# Reading the interface between a minibinder and a GRAM domain-containing protein

The starting design is a 91-residue minibinder that lays one of its strands alongside a strand of its target, a GRAM domain-containing protein. The target sequence shown may be a single domain of that protein.

Target sequence: MKFKRNITLQERLAKFTGHLVEINGAGLGLEPGRLQHVYKSSFIRVQGELFVPLSLQTIRVFDVKPPAVFRRVGIRTVFQSGKAFSNMKLVLIGSDFIEVQAKGKSPSRILFPLNQVEGIFPV

Starting design: MVELDVLRIEQGGYVEARLLVVDVESGMRLWYIFRRPKRPGDESELTEEAKREIARLAARYFPDARRDPGELAEIIQRFLAELQRAVRASF

On the binder's strand 3, Arg29 and Trp31 form backbone hydrogen bonds with target Leu50. Strands 1 and 2 reach the target loops carrying Ala26 and Val78, while helix 2 rests against target Phe43.

All structures here are computed rather than measured, as is every verdict on whether a change strengthens binding, weakens it or leaves it alone. Each candidate makes substitutions in the best binder so far, called the reference, and is compared with it.

## The binder's sheet

What does Tyr14His/Ala73Asp do to strand 2 and helix 2?

Result: Predicted binding is about the same, and the starting design remains the reference. His14 lies against target Val78 as the tyrosine did. Asp73 keeps the contact with target Phe43 and adds a hydrogen bond to target Ser41. Both substitutions may be neutral, or their effects may cancel.

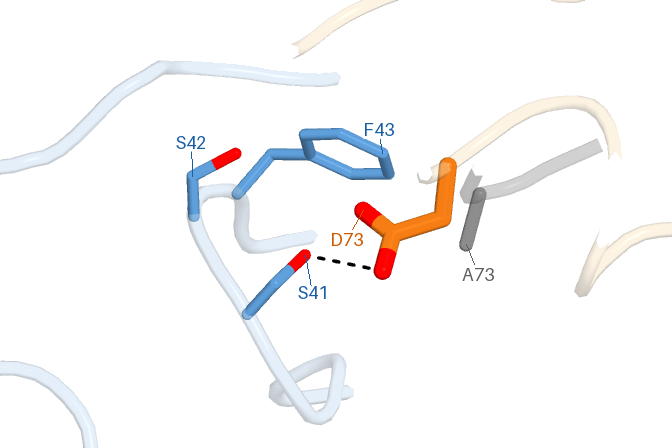
Ala73Asp beside target Ser41, Ser42 and Phe43, with the old side chain in gray, the new one in orange and target residues in blue. Here and below, any dashes link polar atoms that lie close in one sampled model; a bond that most other predictions lack is treated as absent in the text.

How does Trp31Val, in the middle of strand 3, fare?

Result: It is predicted to impair binding and is dropped. The tryptophan touches target Leu28, Glu49 and Phe51 and hydrogen-bonds to that glutamate. With valine, the binder has no reliable placement on the target. A small branched side chain probably cannot span this surface, and it has no counterpart to the indole's hydrogen bond donor.

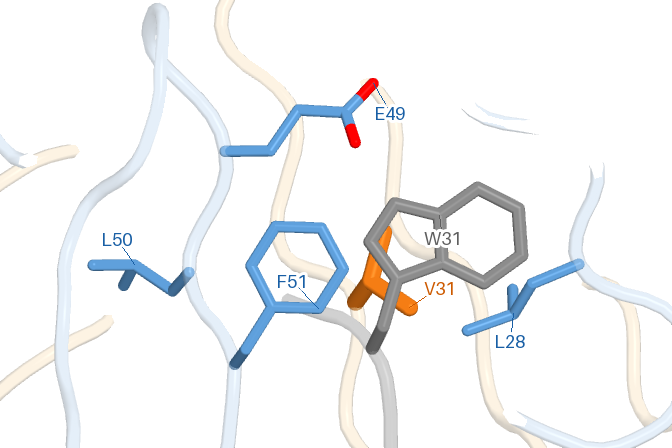
Trp31Val with target Leu28, Glu49, Leu50 and Phe51.

What about Ile33Leu, further along the strand?

Result: Binding is expected to be essentially unchanged, so isoleucine stays. Both isomers touch target Gly25 and Ser55. Leucine trades target Leu28 for Ala26, and its backbone gains a hydrogen bond to target Ser55, apparently an even exchange.

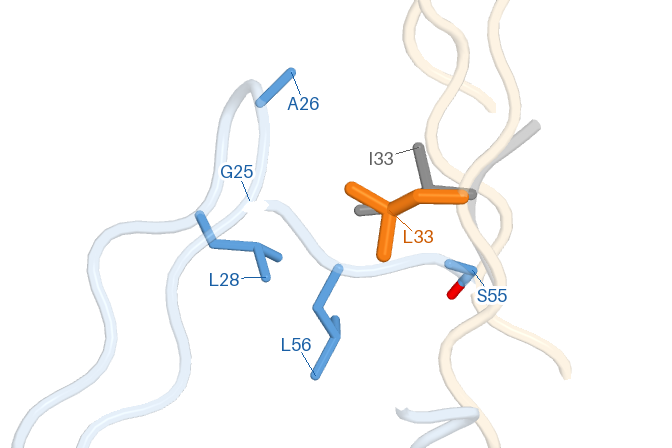
Ile33Leu among target Gly25, Ala26, Leu28 and Ser55.

## Helix 2 and the target loop around Phe43

What happens with Ile76Leu, the same swap on helix 2?

Result: This candidate is predicted to bind more tightly and becomes the reference. Either side chain meets target Phe43, but the neighbors rearrange. Binder Leu30 now reaches that ring, while binder Ala73 leaves it for target Tyr39, which binder Leu72 also contacts. Leucine's different branching may let the helix settle more comfortably on the loop.

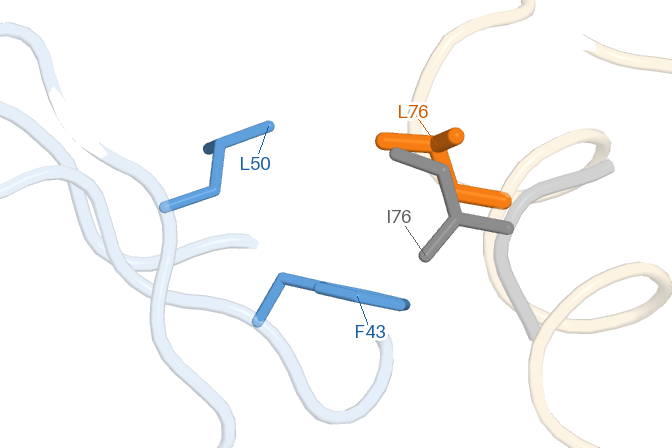
Ile76Leu next to target Phe43 and Leu50.

How does the helix respond to Gln77Pro?

Result: The substitution is expected to hurt badly and is rejected. Gln77 sits against target Ser41 and hydrogen-bonds to the side chain and backbone of target Ser42. The proline variant yields no trustworthy complex. Proline lacks glutamine's polar side chain and tends to kink helices, and either could be responsible.

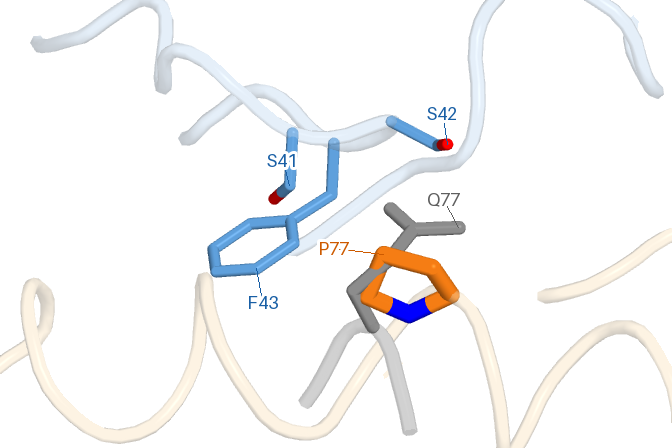
Gln77Pro beside target Ser41, Ser42 and Phe43.

What comes of Arg29Leu/Leu72Val, which alters strand 3 along with the helix?

Result: Much weaker binding is predicted, and the reference stands. Arg29 forms a salt bridge with target Glu49, and Leu72 leans on target Tyr39. The variant cannot be positioned with confidence. Losing the charge pair is a plausible cause, but valine is also shorter than leucine and less suited to a helix.

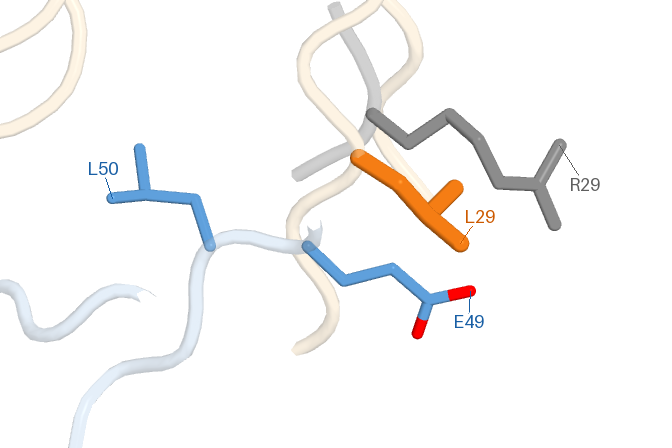
Arg29Leu with target Glu49 and Leu50.

## The ends of strand 3 and the face of helix 2

What does Met28Glu do at the start of strand 3?

Result: It is predicted to improve binding greatly and is carried forward. Methionine made a nonpolar contact with target Leu50, whereas glutamate forms a salt bridge with target Arg45. The likely benefit is charge matching: binder Glu28 and Arg29 now each face an opposite charge on the target.

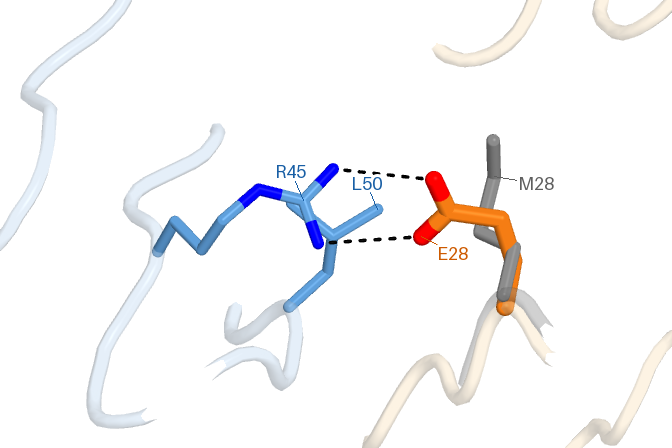
Met28Glu near target Arg45 and Leu50.

How does Arg35Met/Leu72Ala compare?

Result: It is far inferior by the score and is set aside. In the reference, Arg35 only grazes target Asn115 and Gln116, and Leu72 brushes target Tyr39 and Arg45. Such light contacts do not explain so large a loss, and the variant offers no dependable structure to inspect.

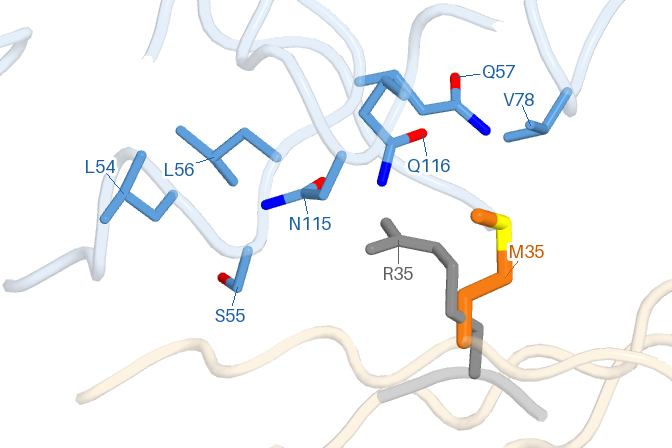
Arg35Met with nearby target residues, including Ser55, Val78, Asn115 and Gln116.

What is the effect of Ala73Asp/Val87Ile, both on helix 2?

Result: The pair is expected to help, and both substitutions enter the reference. Asp73 keeps alanine's contact with target Tyr39 and hydrogen-bonds to the backbone and side chain of target Ser41. Meanwhile, binder Gln77 loses its hold on the target's Ser42 backbone and Phe43. Position 87 has no consistent target contact before or after. Aspartate is the more visible explanation, but it is never tested alone, and its earlier pairing with Tyr14His brought no gain.

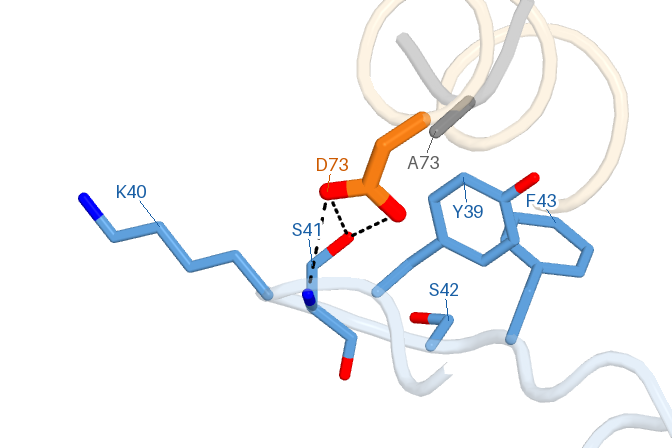
Ala73Asp along target residues Tyr39 to Phe43.

What does Arg35Phe do on its own?

Result: This candidate is expected to be a much weaker binder, so arginine is retained. Arg35 makes only glancing contact with target Val78, Asn115 and Gln116, and the variant's binding mode is uncertain. The contacts offer little explanation. Considering the earlier methionine too, a hydrophobic side chain may be unwelcome at this partly polar edge.

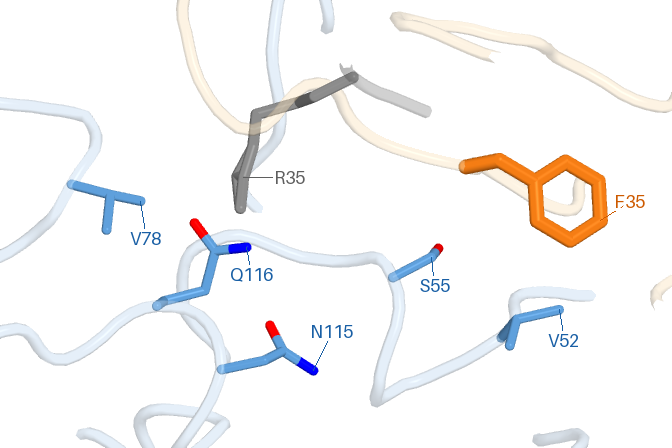
Arg35Phe, with the variant laid onto the earlier design's pose, near target Val78, Asn115 and Gln116.

## The sheet against target Ala26, Phe43 and Leu50

What follows from Glu16Tyr/Arg60Glu, on strand 2 and helix 1?

Result: Binding is predicted to improve, making this the new reference. Tyr16 touches target Ala26 as glutamate did, and neither residue at position 60 engages the target steadily. Elsewhere, binder Tyr14 regains target Val78, and binder Ile33 picks up target Gly25 and Ala26. An aromatic ring may suit this nonpolar area better than a charge, though Glu60 could contribute indirectly.

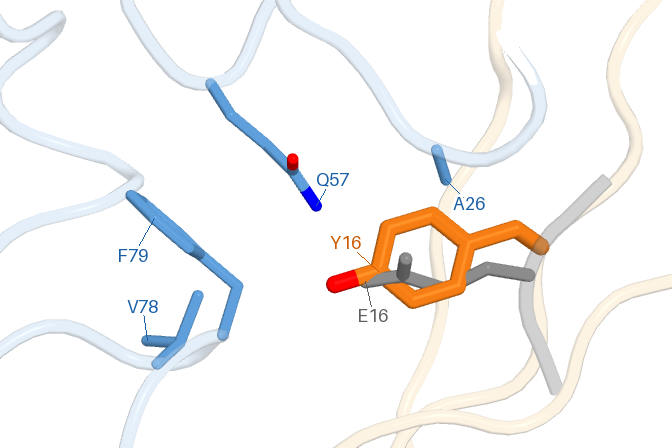
Glu16Tyr with target Ala26, Gln57, Val78 and Phe79.

How does the sheet take Ile9Ser/Leu30Thr?

Result: The pair is predicted to impair binding severely, and neither is kept. Ile9 covers target Ala26 and Gly27, while Leu30 bridges target Phe43 and Leu50. No convincing bound arrangement emerges for the variant. Smaller, more polar side chains probably give up hydrophobic packing, although the loss cannot be assigned to either site.

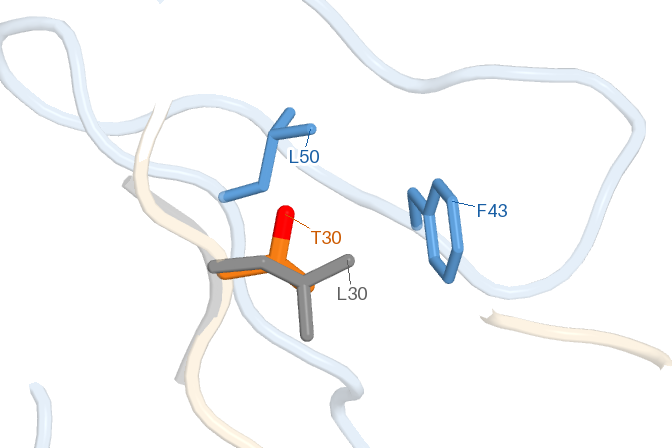
Leu30Thr beside target Phe43 and Leu50.

What about a larger side chain, with Leu30Phe?

Result: It is expected to hurt considerably, and leucine stays. Phenylalanine still touches target Phe43 and Leu50, but binder Arg29 and Trp31 lose their packing against target Glu49, and binder Ile33 leaves target Gly25. New hydrogen bonds to target Ser42, Ser55 and Gln57 do not compensate. The bulkier ring may push strand 3 out of its snug fit.

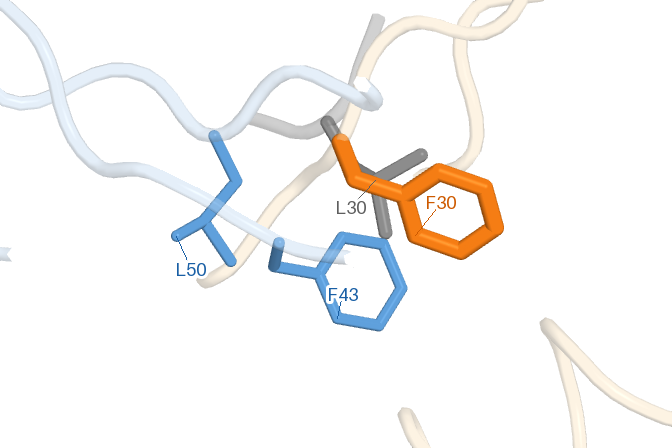
Leu30Phe beside target Phe43 and Leu50.

## Charge across the interface

What happens when Glu28Arg/Leu80Arg adds positive charge?

Result: The candidate is predicted to bind far more weakly and is discarded. Glu28 pairs with target Arg45 and touches Leu50, whereas Arg28 merely skims target Gly48. Leu80 rests on target Phe43 and Val52, but Arg80 finds no lasting partner. Helix 2 also loses target Tyr39. Both the broken salt bridge and the lost hydrophobic contact could matter.

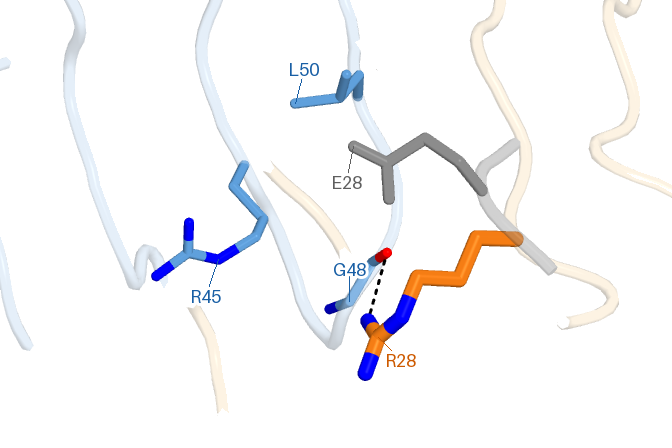
Glu28Arg with target Arg45, Gly48 and Leu50.

How does Arg35His/Asp73Ile fare?

Result: By the score it is far inferior, leaving the reference unchanged. His35 preserves the hydrogen bond that Arg35 now makes to the backbone of target Asn115. Ile73 touches target Tyr39, Phe43 and Leu50 but forfeits aspartate's hydrogen bonds to target Lys40 and Ser41. This suggests that the loop prefers a polar partner, although removing Arg35 may be costly in itself.

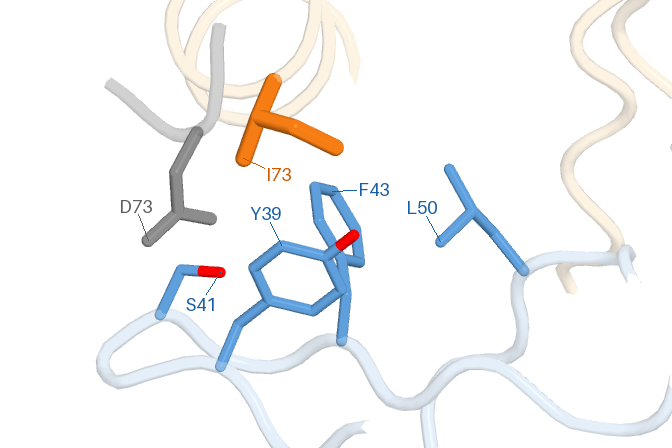
Asp73Ile, with the old binder laid onto the new pose, among target Tyr39, Ser41, Phe43 and Leu50.

What does Glu28Ala/Arg29Glu do where the strands pair?

Result: A large drop in binding is predicted, and the pair is not adopted. Ala28 loses the salt bridge to target Arg45. Glu29 keeps the backbone hydrogen bond with target Leu50 but places a negative charge beside target Glu49. Since the strands remain paired, side-chain electrostatics is the likely cause.

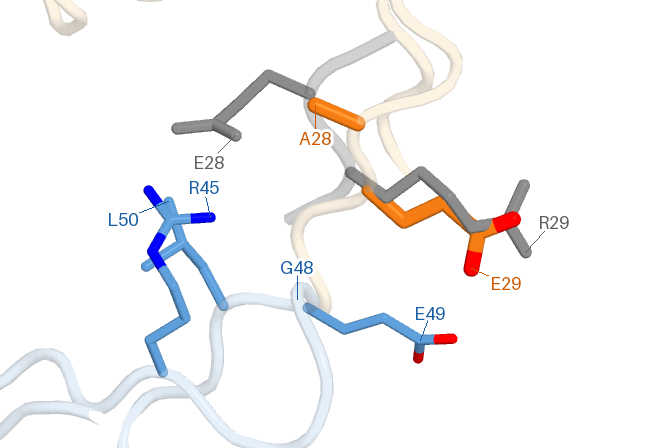
Glu28Ala/Arg29Glu opposite target Arg45, Gly48, Glu49 and Leu50.

What is the effect of Tyr16Arg on strand 2?

Result: It is expected to give a weaker binder, so tyrosine remains. Arginine still touches target Ala26, but binder Tyr14 loses target Val78, and binder Arg18 no longer lies against target Gly27. Hydrogen bonds appear to target Leu28 and Ser55. Tyrosine may do a better job of supporting its neighbors' packing.

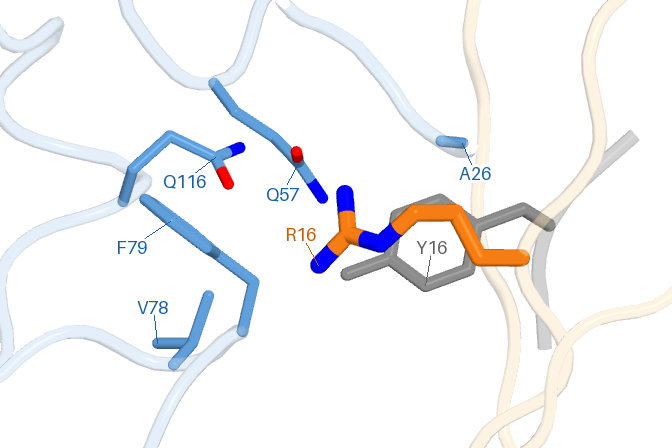
Tyr16Arg near target Ala26, Gln57, Val78 and Phe79.

## The whole interface

The best design overall carries Glu16Tyr/Met28Glu/Arg60Glu/Ala73Asp/Ile76Leu/Val87Ile. It is predicted to bind far more tightly than the starting design, and its interface is modelled with confidence.

Final design: MVELDVLRIEQGGYVYARLLVVDVESGERLWYIFRRPKRPGDESELTEEAKREIARLAAEYFPDARRDPGELDEILQRFLAELQRAIRASF

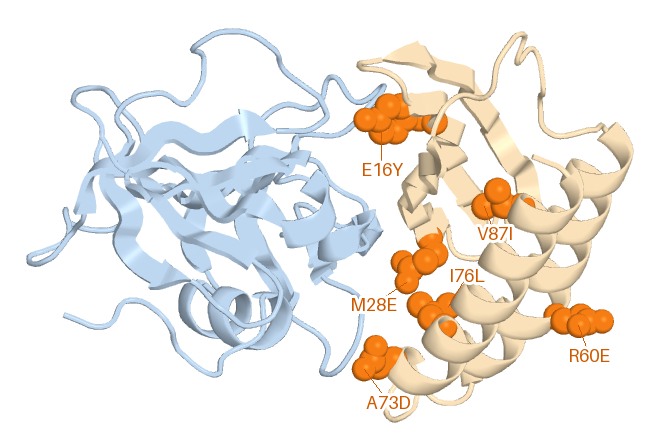
The final complex, with the target in pale blue, the binder in pale orange and side chains that differ from the start as orange spheres.

The predictions favor a binder strand that pairs with the backbone at target Leu50 and matches the surrounding charges, with Glu28 facing target Arg45 and Arg29 facing target Glu49. The same strand does best with a medium-sized hydrophobic leucine at 30 and a broad tryptophan at 31. Position 33 accepts isoleucine or leucine.

On helix 2, the favored design places Leu76 and Leu80 against target Phe43, and Leu72 against target Tyr39. Binder Asp73 and Gln77 supply hydrogen bonds to the target's Lys40 to Ser42 stretch. The evidence for positions 72, 73 and 80 comes only from paired substitutions, as does that for hydrophobic Ile9 on strand 1. Elsewhere on the binder, tyrosine is preferred over arginine at 16, and Arg35 is worth keeping despite its sparse contacts. Glu60 and Ile87 have no demonstrated role of their own.

The predictions argue against reversing the binder's charges at 28 or 29, enlarging Leu30, shrinking Trp31, making the hydrophobic contacts polar, or putting proline into helix 2 at 77. Extra hydrogen bonds are not enough on their own, since several candidates gain them while losing packing or charge pairing and are still predicted to bind more weakly.